# Designing a minibinder for PTS glucitol/sorbitol transporter subunit IIA

The surface covered by the binder combined short helices, strands and loops, with hydrophobic side chains lying among charged and polar ones. It belonged to PTS glucitol/sorbitol transporter subunit IIA from an unclassified Ligilactobacillus, and the sequence shown may be one domain of that protein. All structures and outcomes here were model predictions, so experiments might show different effects on binding.

Target sequence: MKAVVKEIGSDALQQGDPFLVLFEEDAAPMLRQVAVLQQFIDRTPVTLQAGKQIMIGDQEYTITFIGPVANENLITIGHTVLVFDDVPAEPRHNGIYLTPKRIPRIEPGMTITYGEE

Starting minibinder, 94 residues: MKKEEKLSEEQLEELEEAFVDTLAELMKDVNLDGKSLEEKEKIVKQIFEEVKEELYKEFGDKELVDKFFDQQFKHIVDEDLIDIVIKLVERKKQ

Folding the sequences together gives this model.
């Protein structure tokens, strides 16, 4: 699955909270200010799991944990939460936890590839 | 017939500003650290209900406020509200 970044909210990457909230469509204006709007250009279904990769442009991340509803939400409505931090004792059910813990650079026109090996 | 159209840009701006301001005030003394995911969801849902009631008072139009909440959050599950609230409150502090 591959998406193009269409819009980046001015507060989508905030200091102190190392995660991105992404929507594909129908994000209200208020939510778009704190989120990334992506548009899928390749919707070939994938099953994300620990050890698989997510590419944000040229930036490579490896999945350390994926919440039980994250695959379904990504595939059906294009919604996900990417977390660039350690997996807590009670992880998000709709989260994809990634390593390294570096918050990515993200720009409109950049691609996000879900499940590249 | 077709459903009623989205809120006007002016109405949306007023409701958004009031929503974020009220949310930030109510969250000022809230501490989510160390709480379970279920506890966080309950707290945030309670805060959202309190914000809704304050906006009812401010705008004097329950239907307008309900439409705002329905349109803004119709695709958001309860768990995602936690992350969204964090982002919205941090935006206000900047």
């Amino acid at each position: 699955m591959k998406a193009v970044v269409k819009e980046i909210g001015s507060d989508a990457l905030q200091q102190g909270d190392p995660f991105l909230v992404l929507f594909e469509e129908d994000a209200a204006p208020m939510l778009r200010q704190v989120a990334v709007l992506q548009q899928f250009i390749d919707r070939t279904p994938v099953t994300l799991q620990a050890g698989k990769q997510i590419m944000i442009g040229d930036q490579e991340y490896t999945i350390t944990f994926i919440g039980p509803v994250a695959n379904e939400n990504l595939i059906t409505i294009g919604h996900t939460v990417l977390v660039f931090d350690d997996v807590p004792a009670e992880p998000r059910h709709n989260g994809i936890y990634l390593t390294p813990k570096r918050i990515p650079r993200i720009e409109p026109g950049m691609t996000i590839t879900y499940g590249e090996e | 017939m077709k459903k009623e159209e989205k809120l006007s840009e002016e109405q949306l701006e007023e409701l958004e500003e009031a929503f974020v301001d009220t949310l930030a005030e109510l969250m000022k003394d809230v501490n989510l650290d160390g709480k379970s995911l279920e506890e966080k969801e309950k707290i945030v849902k309670q805060i959202f209900e309190e914000v809704k009631e304050e906006l009812y008072k401010e705008f004097g139009d329950k239907e307008l406020v309900d439409k705002f909440f329905d349109q803004q959050f119709k695709h958001i599950v309860d768990e995602d509200l936690i992350d969204i609230v964090i982002k919205l409150v941090e935006r206000k502090k900047q």

In each round, a script mutated the parent sequence, meaning the best design up to that point. Mutations were carried forward only when the variant outperformed its parent.

## Round 1: Position 72

The first mutation was Q to N at position 72, in binder helix 3. The starting design had no reliable pose, so the glutamine had no contacts to describe.

The variant came out ahead in the prediction and became the parent sequence. N72 packed against target A28 and M30 and hydrogen-bonded to the M30 backbone. Asparagine carries the same amide as glutamine on a shorter stalk, which may have suited the close approach to this target helix.

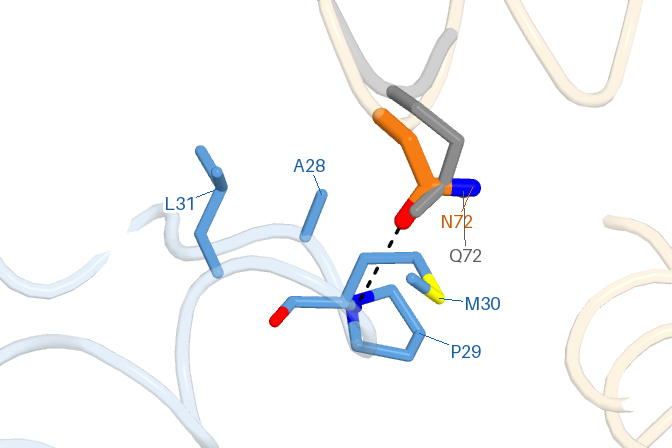
Q to N at binder position 72 beside target A28, P29, M30 and L31, with the old side chain gray, the new one orange and target residues blue. Here and below, any dashes link polar atoms that lie close in one sampled model; a bond that most other predictions lack is treated as absent in the text.

## Round 2: Positions 76 and 90

Two mutations came together: I to L at position 76 and E to K at position 90. The loop residue I76 had rested on target F23 and L31, while E90, in helix 4, had sat near the like charge of target D17.

The pair was predicted to improve binding and was kept. L76 retained both hydrophobic partners, K90 formed a salt bridge with target D17, and binder L88 gained contact with target Q33. Turning repulsion into attraction was a plausible explanation, although the leucine may also have contributed.

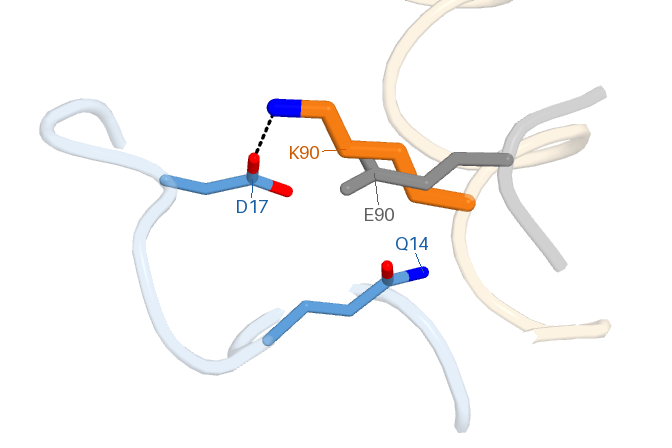
E to K at binder position 90, with target Q14 and D17.

## Round 3: Positions 37, 72 and 83

This round combined L to Y at position 37, N to Q at position 72 and D to N at position 83. L37 had made a backbone hydrogen bond to target E90, and N72 had contacted target A28 and M30. D83, in helix 4, had packed on target F19 and formed a salt bridge with target R92.

By the model, the variant was less likely to bind. Y37 only grazed the target, Q72 had no stable partner, and N83 kept F19 but reduced the salt bridge to a hydrogen bond. Any of these losses could have mattered.

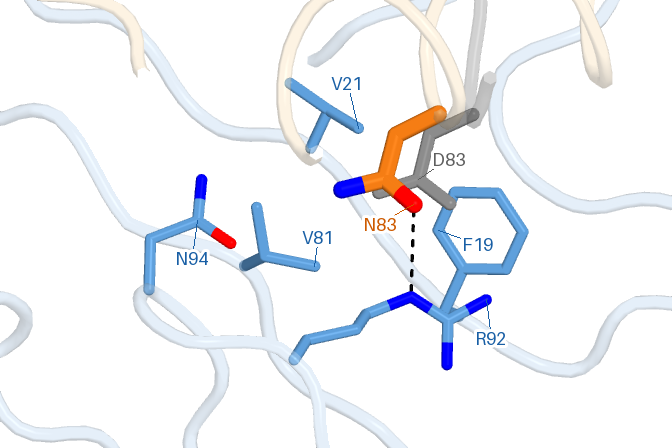
D to N at binder position 83, with target F19, V21, V81, R92 and N94.

## Round 4: Positions 79 and 83

Helix 4 received E to A at position 79 and D to I at position 83. E79 had packed on target R92 and H93 and hydrogen-bonded to H93 and the N94 backbone. D83 had engaged target F19 and R92.

The design fell far behind in the prediction, and the model could no longer place it with confidence. Neither new side chain could hydrogen-bond or pair with a charge, which probably left this polar target loop without suitable partners.

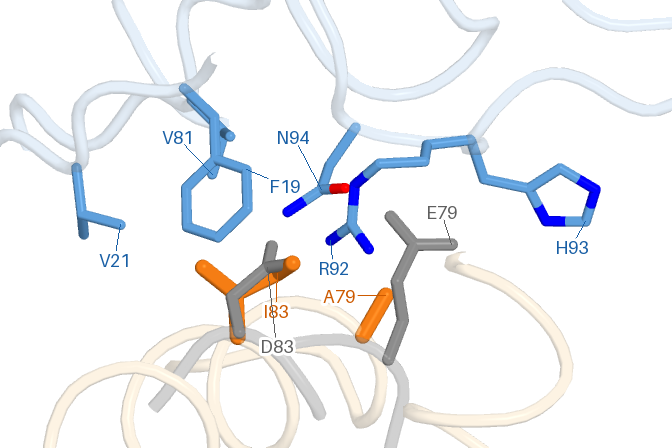
E to A at binder position 79 and D to I at position 83, near target F19, R92, H93 and N94.

## Round 5: Positions 68 and 72

In helix 3, the mutations were F to Y at position 68 and N to H at position 72. Both original residues had touched target M30, and N72 had also bonded to its backbone.

Together they were predicted to impair binding severely, and no dependable pose remained. An added hydroxyl and a bulkier ring may have been hard to fit around the methionine, but their effects could not be separated.

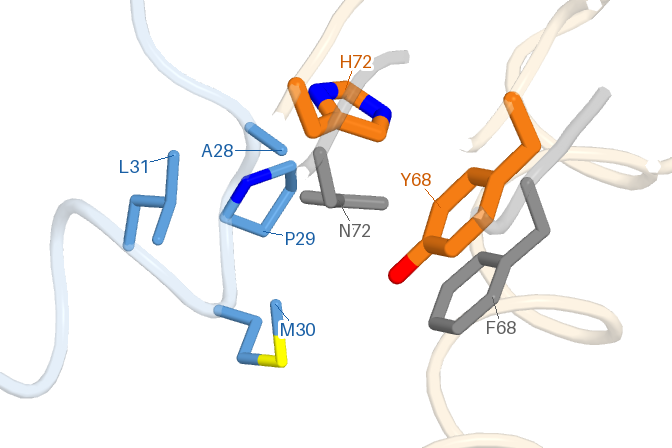
N to H at binder position 72 and F to Y at position 68, near target A28, P29, M30 and L31.

## Round 6: Positions 36 and 37

At the start of helix 2 came S to N at position 36 and L to K at position 37. S36 had brushed target E90, to which L37 had made a backbone hydrogen bond.

This variant came out behind in the prediction. N36 still only brushed E90, while K37 kept the backbone bond, packed on E90 and added a hydrogen bond to target H93. These apparent gains did not explain the outcome.

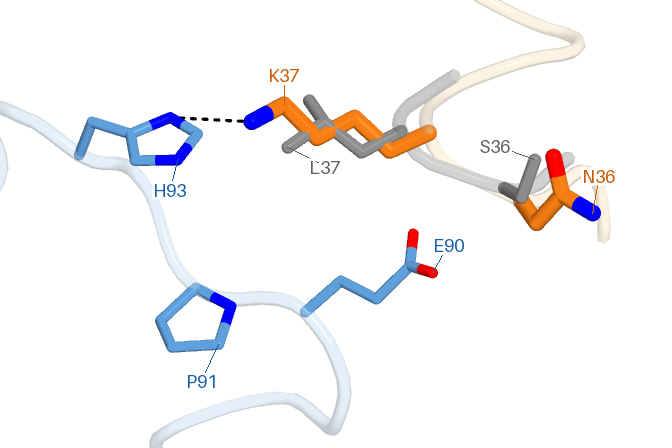
L to K at binder position 37 and S to N at position 36, with target E90, P91 and H93.

## Round 7: Positions 76 and 83

The script paired L to E at position 76 with D to E at position 83. L76 had lain against target F23 and L31, and D83 against target F19 and R92.

The result was far less likely to bind, by the model, and lacked a credible pose. Placing a carboxylate against hydrophobic side chains at position 76 was probably costly, because it would shed water without gaining a partner. The longer acid at position 83 may also have fitted poorly.

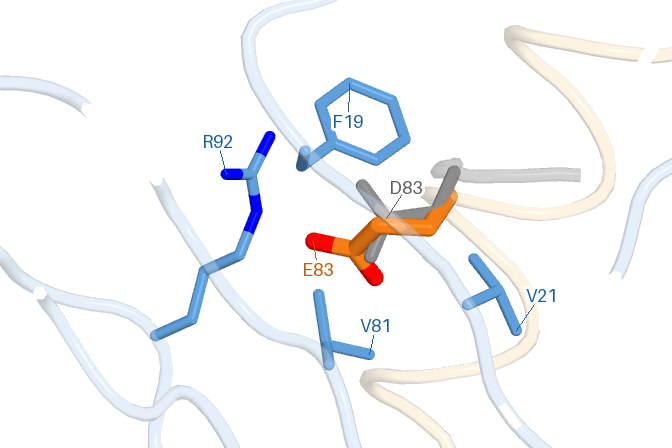
D to E at binder position 83, near target F19, V21, V81 and R92.

## Round 8: Positions 79, 80 and 83

Three acids in helix 4 were replaced: E to L at position 79, D to Y at position 80 and D to Y at position 83. E79 had contacted target R92 through N94, D80 had hydrogen-bonded to target H79, and D83 had paired with target R92.

Predicted binding was greatly impaired, and the pose became uncertain. As in round 4, this polar region seemed to tolerate less polar replacements badly, and two aromatic rings may have added crowding.

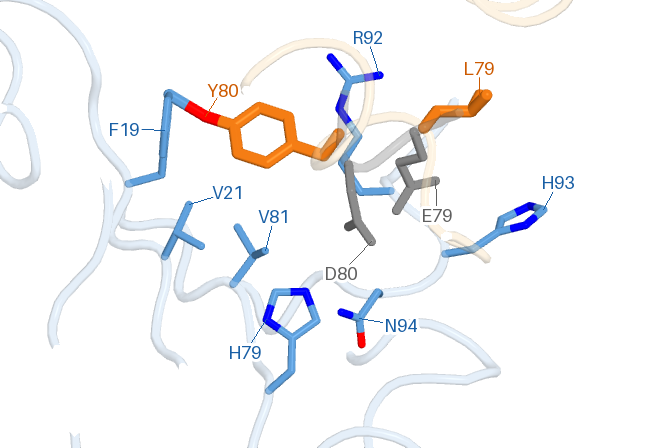
D to Y at binder position 80 and E to L at position 79, near target H79, R92, H93 and N94.

## Round 9: Positions 72 and 83

Next came N to M at position 72 and D to V at position 83. N72 had bonded to the target M30 backbone, and D83 had joined packing on target F19 with a salt bridge to target R92.

The prediction put the variant behind its parent. M72 still packed on target A28 and M30, and V83 touched target F19 and V21, but both polar interactions disappeared. Binder D80 took over the pairing with R92, while binder F68, I86 and L88 lost contacts. The new hydrophobic packing apparently did not compensate.

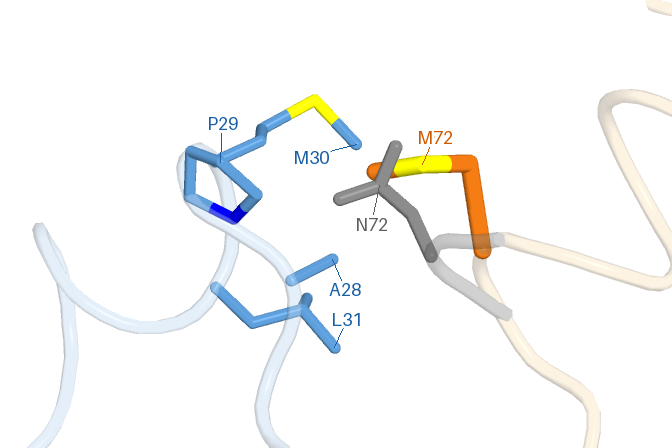
N to M at binder position 72, with target A28, P29, M30 and L31.

## Round 10: Position 16

The sole mutation was E to D at position 16, in helix 1, where the glutamate had packed on target M30.

Shortening this side chain was predicted to impair binding. D16 touched target P29 and M30 and bonded to the M30 backbone. Binder N72 shifted from M30 to the target A28 backbone, and binder L76 left target L31 as binder F73 reached it. The shorter acid may have favored a poorer seating, though these mixed changes gave no clear cause.

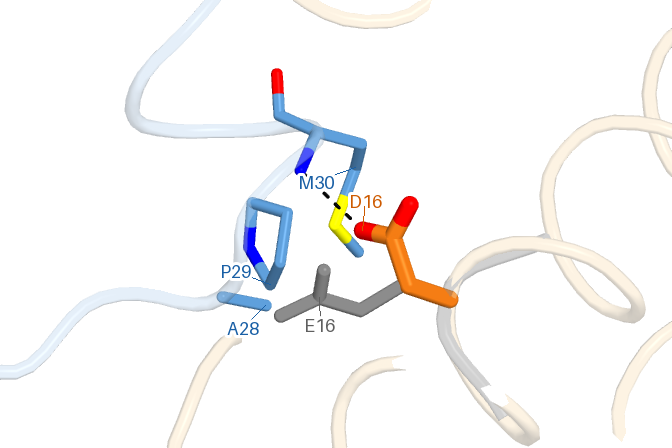
E to D at binder position 16, with the old binder laid onto the new pose beside target A28, P29 and M30.

## Round 11: Positions 38, 79 and 93

The mutations were E to S at position 38, E to S at position 79 and K to N at position 93. Only E79 had made steady contacts, with target R92, H93 and N94.

The variant came out far ahead in the prediction, and all three mutations entered the parent sequence. S79 kept the packing on R92 and the bond to the H93 backbone, while S38 and N93 made no lasting contact. Binder E16 now bonded to the target M30 backbone, as N72 gave up that bond. Binder L37 packed on target E90, and binder L76 exchanged target L31 for H79.

Unlike the alanine and leucine tried earlier, serine could still hydrogen-bond, and its small size may have let the surfaces settle together. No variant isolated its contribution, however.

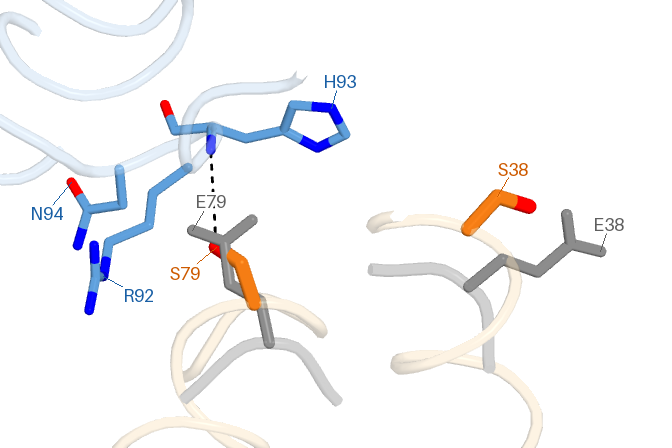
E to S at binder positions 79 and 38, with target R92, H93 and N94.

## Round 12: Positions 16, 71 and 91

This round introduced E to L at position 16, Q to M at position 71 and R to L at position 91. E16 had touched target P29 and bonded to the M30 backbone, while Q71 had no regular partner. R91, in helix 4, had hydrogen-bonded to target S10 and Q33 and formed a salt bridge with target D11.

By the model, this design was much less likely to bind. L16 and L91 kept some packing but no polar bonds, and M71 made no steady contact. Binder I84 lost target F23, and binder K90 lost its bond to the target Q15 backbone. The cost could have arisen at either leucine.

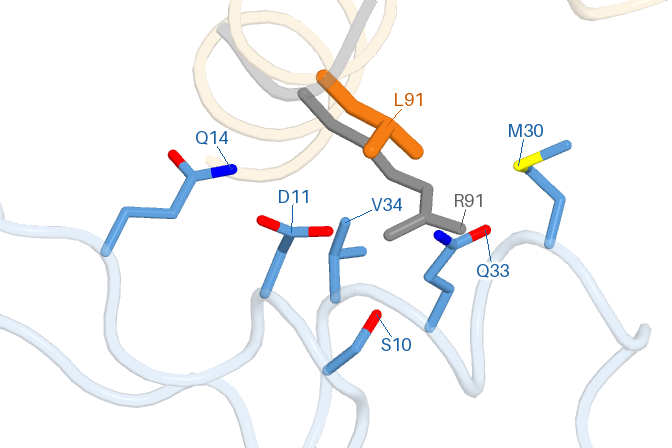
R to L at binder position 91, with target S10, D11, Q14 and Q33.

## Round 13: Positions 71 and 91

Two of those sites changed again, with Q to I at position 71 and R to A at position 91. Q71 had lacked a stable contact, whereas R91 had engaged target S10, D11 and Q33.

These mutations were predicted to improve binding, and both were carried forward. I71 grazed target A28, A91 packed on target D11, and binder I84 again lost target F23. The contacts did not explain the gain, although alanine's preference for helices may have helped. The arginine's polar bonds were evidently dispensable, suggesting that round 12 had suffered from the loss of E16 or the bulk of L91.

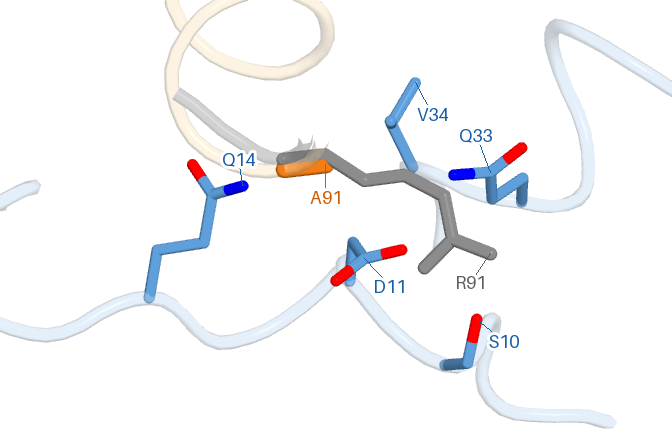
R to A at binder position 91, with target S10, D11, Q14 and Q33.

## Round 14: Positions 77, 87 and 88

The variant carried V to R at position 77, K to L at position 87 and L to Q at position 88. V77 had packed on target V69, and L88 on target M30 and V34. K87 had lain along target Q14, F19, V21 and V34, bonding to the A12 and F19 backbones and pairing with D17.

It finished far behind in the prediction. R77 gained polar bonds to target E72 and N73, and Q88 bonded to the M30 backbone. L87 kept the hydrophobic packing but lost the lysine's side-chain bonds. That loss seemed a likely cause, though putting polar groups at two hydrophobic sites could also have hurt.

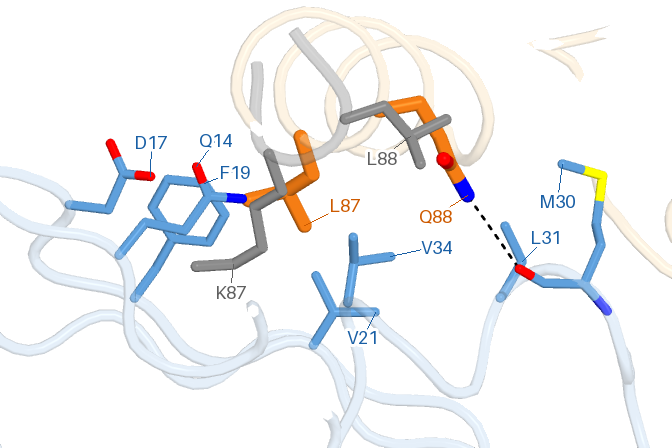
K to L at binder position 87 and L to Q at position 88, with target D17, F19, V21, M30 and V34.

## Round 15: Positions 67 and 83

Here the mutations were K to I at position 67 and D to V at position 83. K67 had no steady partner, while D83 had packed on target F19 and R92 and paired with the arginine's charge.

The model judged the variant less likely to bind. I67 remained uninvolved, and V83 kept the packing without the salt bridge. Binder E41 gained a bond to target H93, but binder S36, L76 and K87 each lost an interaction. The result suggested that the aspartate mattered, without excluding an effect of I67.

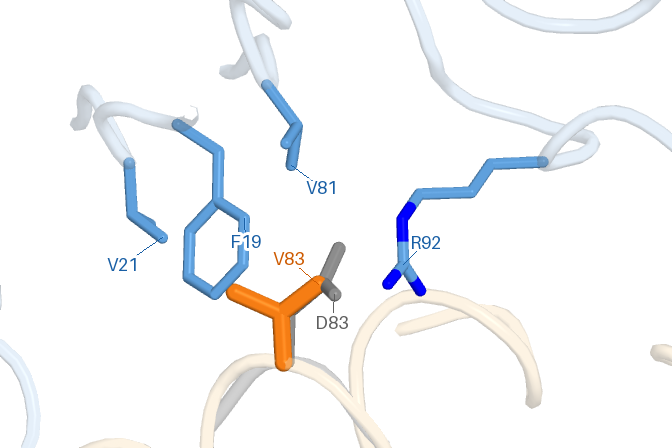
D to V at binder position 83, with target F19, V21, V81 and R92.

## Round 16: Positions 21 and 82

The script made D to E at position 21 and I to V at position 82. Neither residue had consistently touched the target.

The variant came out about level in the prediction, so the parent sequence stayed. Neither replacement engaged the target, and the contacts gained and lost elsewhere apparently balanced.

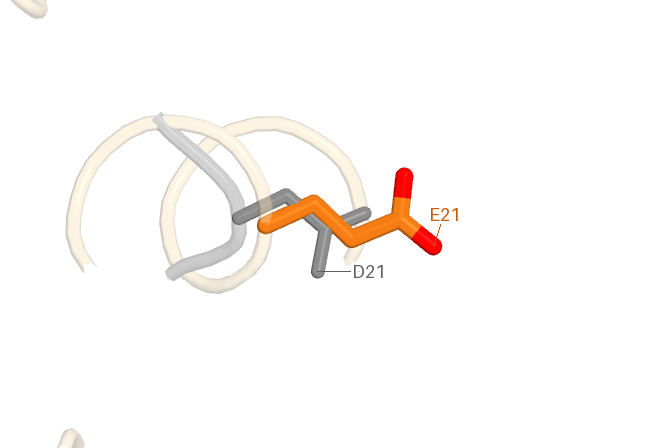
D to E at binder position 21, with no target residue near enough to draw.

## Round 17: Position 1

The mutation was M to N at position 1, where the terminal methionine had made no lasting target contact.

Predicted binding was essentially unchanged, and the mutation was not kept. N1 also stayed clear of the target, which probably explained its small effect.

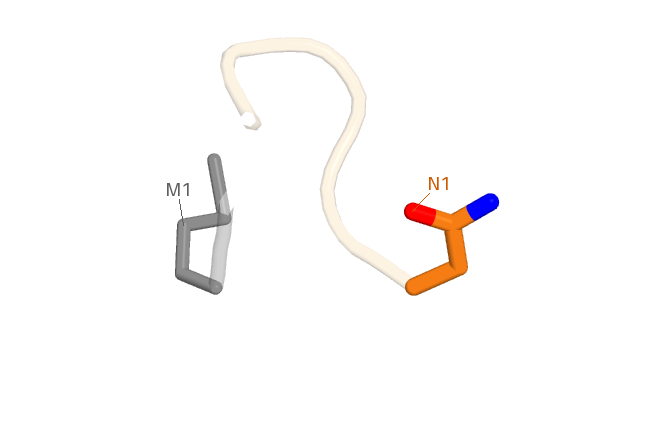
M to N at binder position 1, with the old binder laid onto the new pose and no target residue close enough to draw.

## What the target wanted from a binder

The best design came from round 13 and carried S38, I71, N72, L76, S79, K90, A91 and N93. It had a confidently modelled interface and came out far ahead of the start in the prediction.

Final sequence: MKKEEKLSEEQLEELEEAFVDTLAELMKDVNLDGKSLSEKEKIVKQIFEEVKEELYKEFGDKELVDKFFDINFKHLVDSDLIDIVIKLVKAKNQ

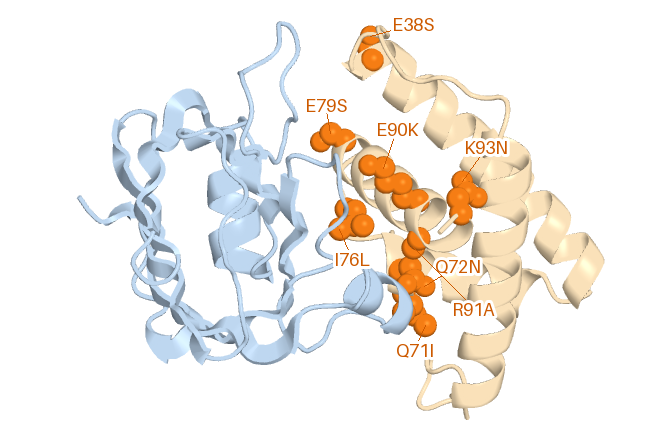
The whole final complex, with the target pale blue, the binder pale orange and side chains that differ from the start as orange spheres.

Binder helix 4 carried much of the interface. The predictions favored lysines at positions 87 and 90, both paired with target D17, with the long chain of K87 also covering target F19, V21 and V34. Facing target H79 and the R92 to N94 loop, they favored short polar residues: S79, D80 and D83. Every variant that replaced D83 fared worse, although each also carried other mutations. Alanine sufficed at position 91.

Target M30 formed a second focus, surrounded by binder F19, F68, F73 and L88. Beside it, single mutations showed a predicted preference for asparagine over glutamine at position 72 and glutamate over aspartate at position 16. Binder L76, V77 and I84 supplied hydrophobic packing on target F23, V69 and L31, respectively, while binder S36 and L37 met target E90.

The predictions argued against an acid facing target D17, a charge at position 76, larger residues at position 72, and hydrophobic replacements for binder E16, S79, D80, D83 or K87. Much of this rested on combined mutations, and added contacts alone were no assurance of better predicted binding.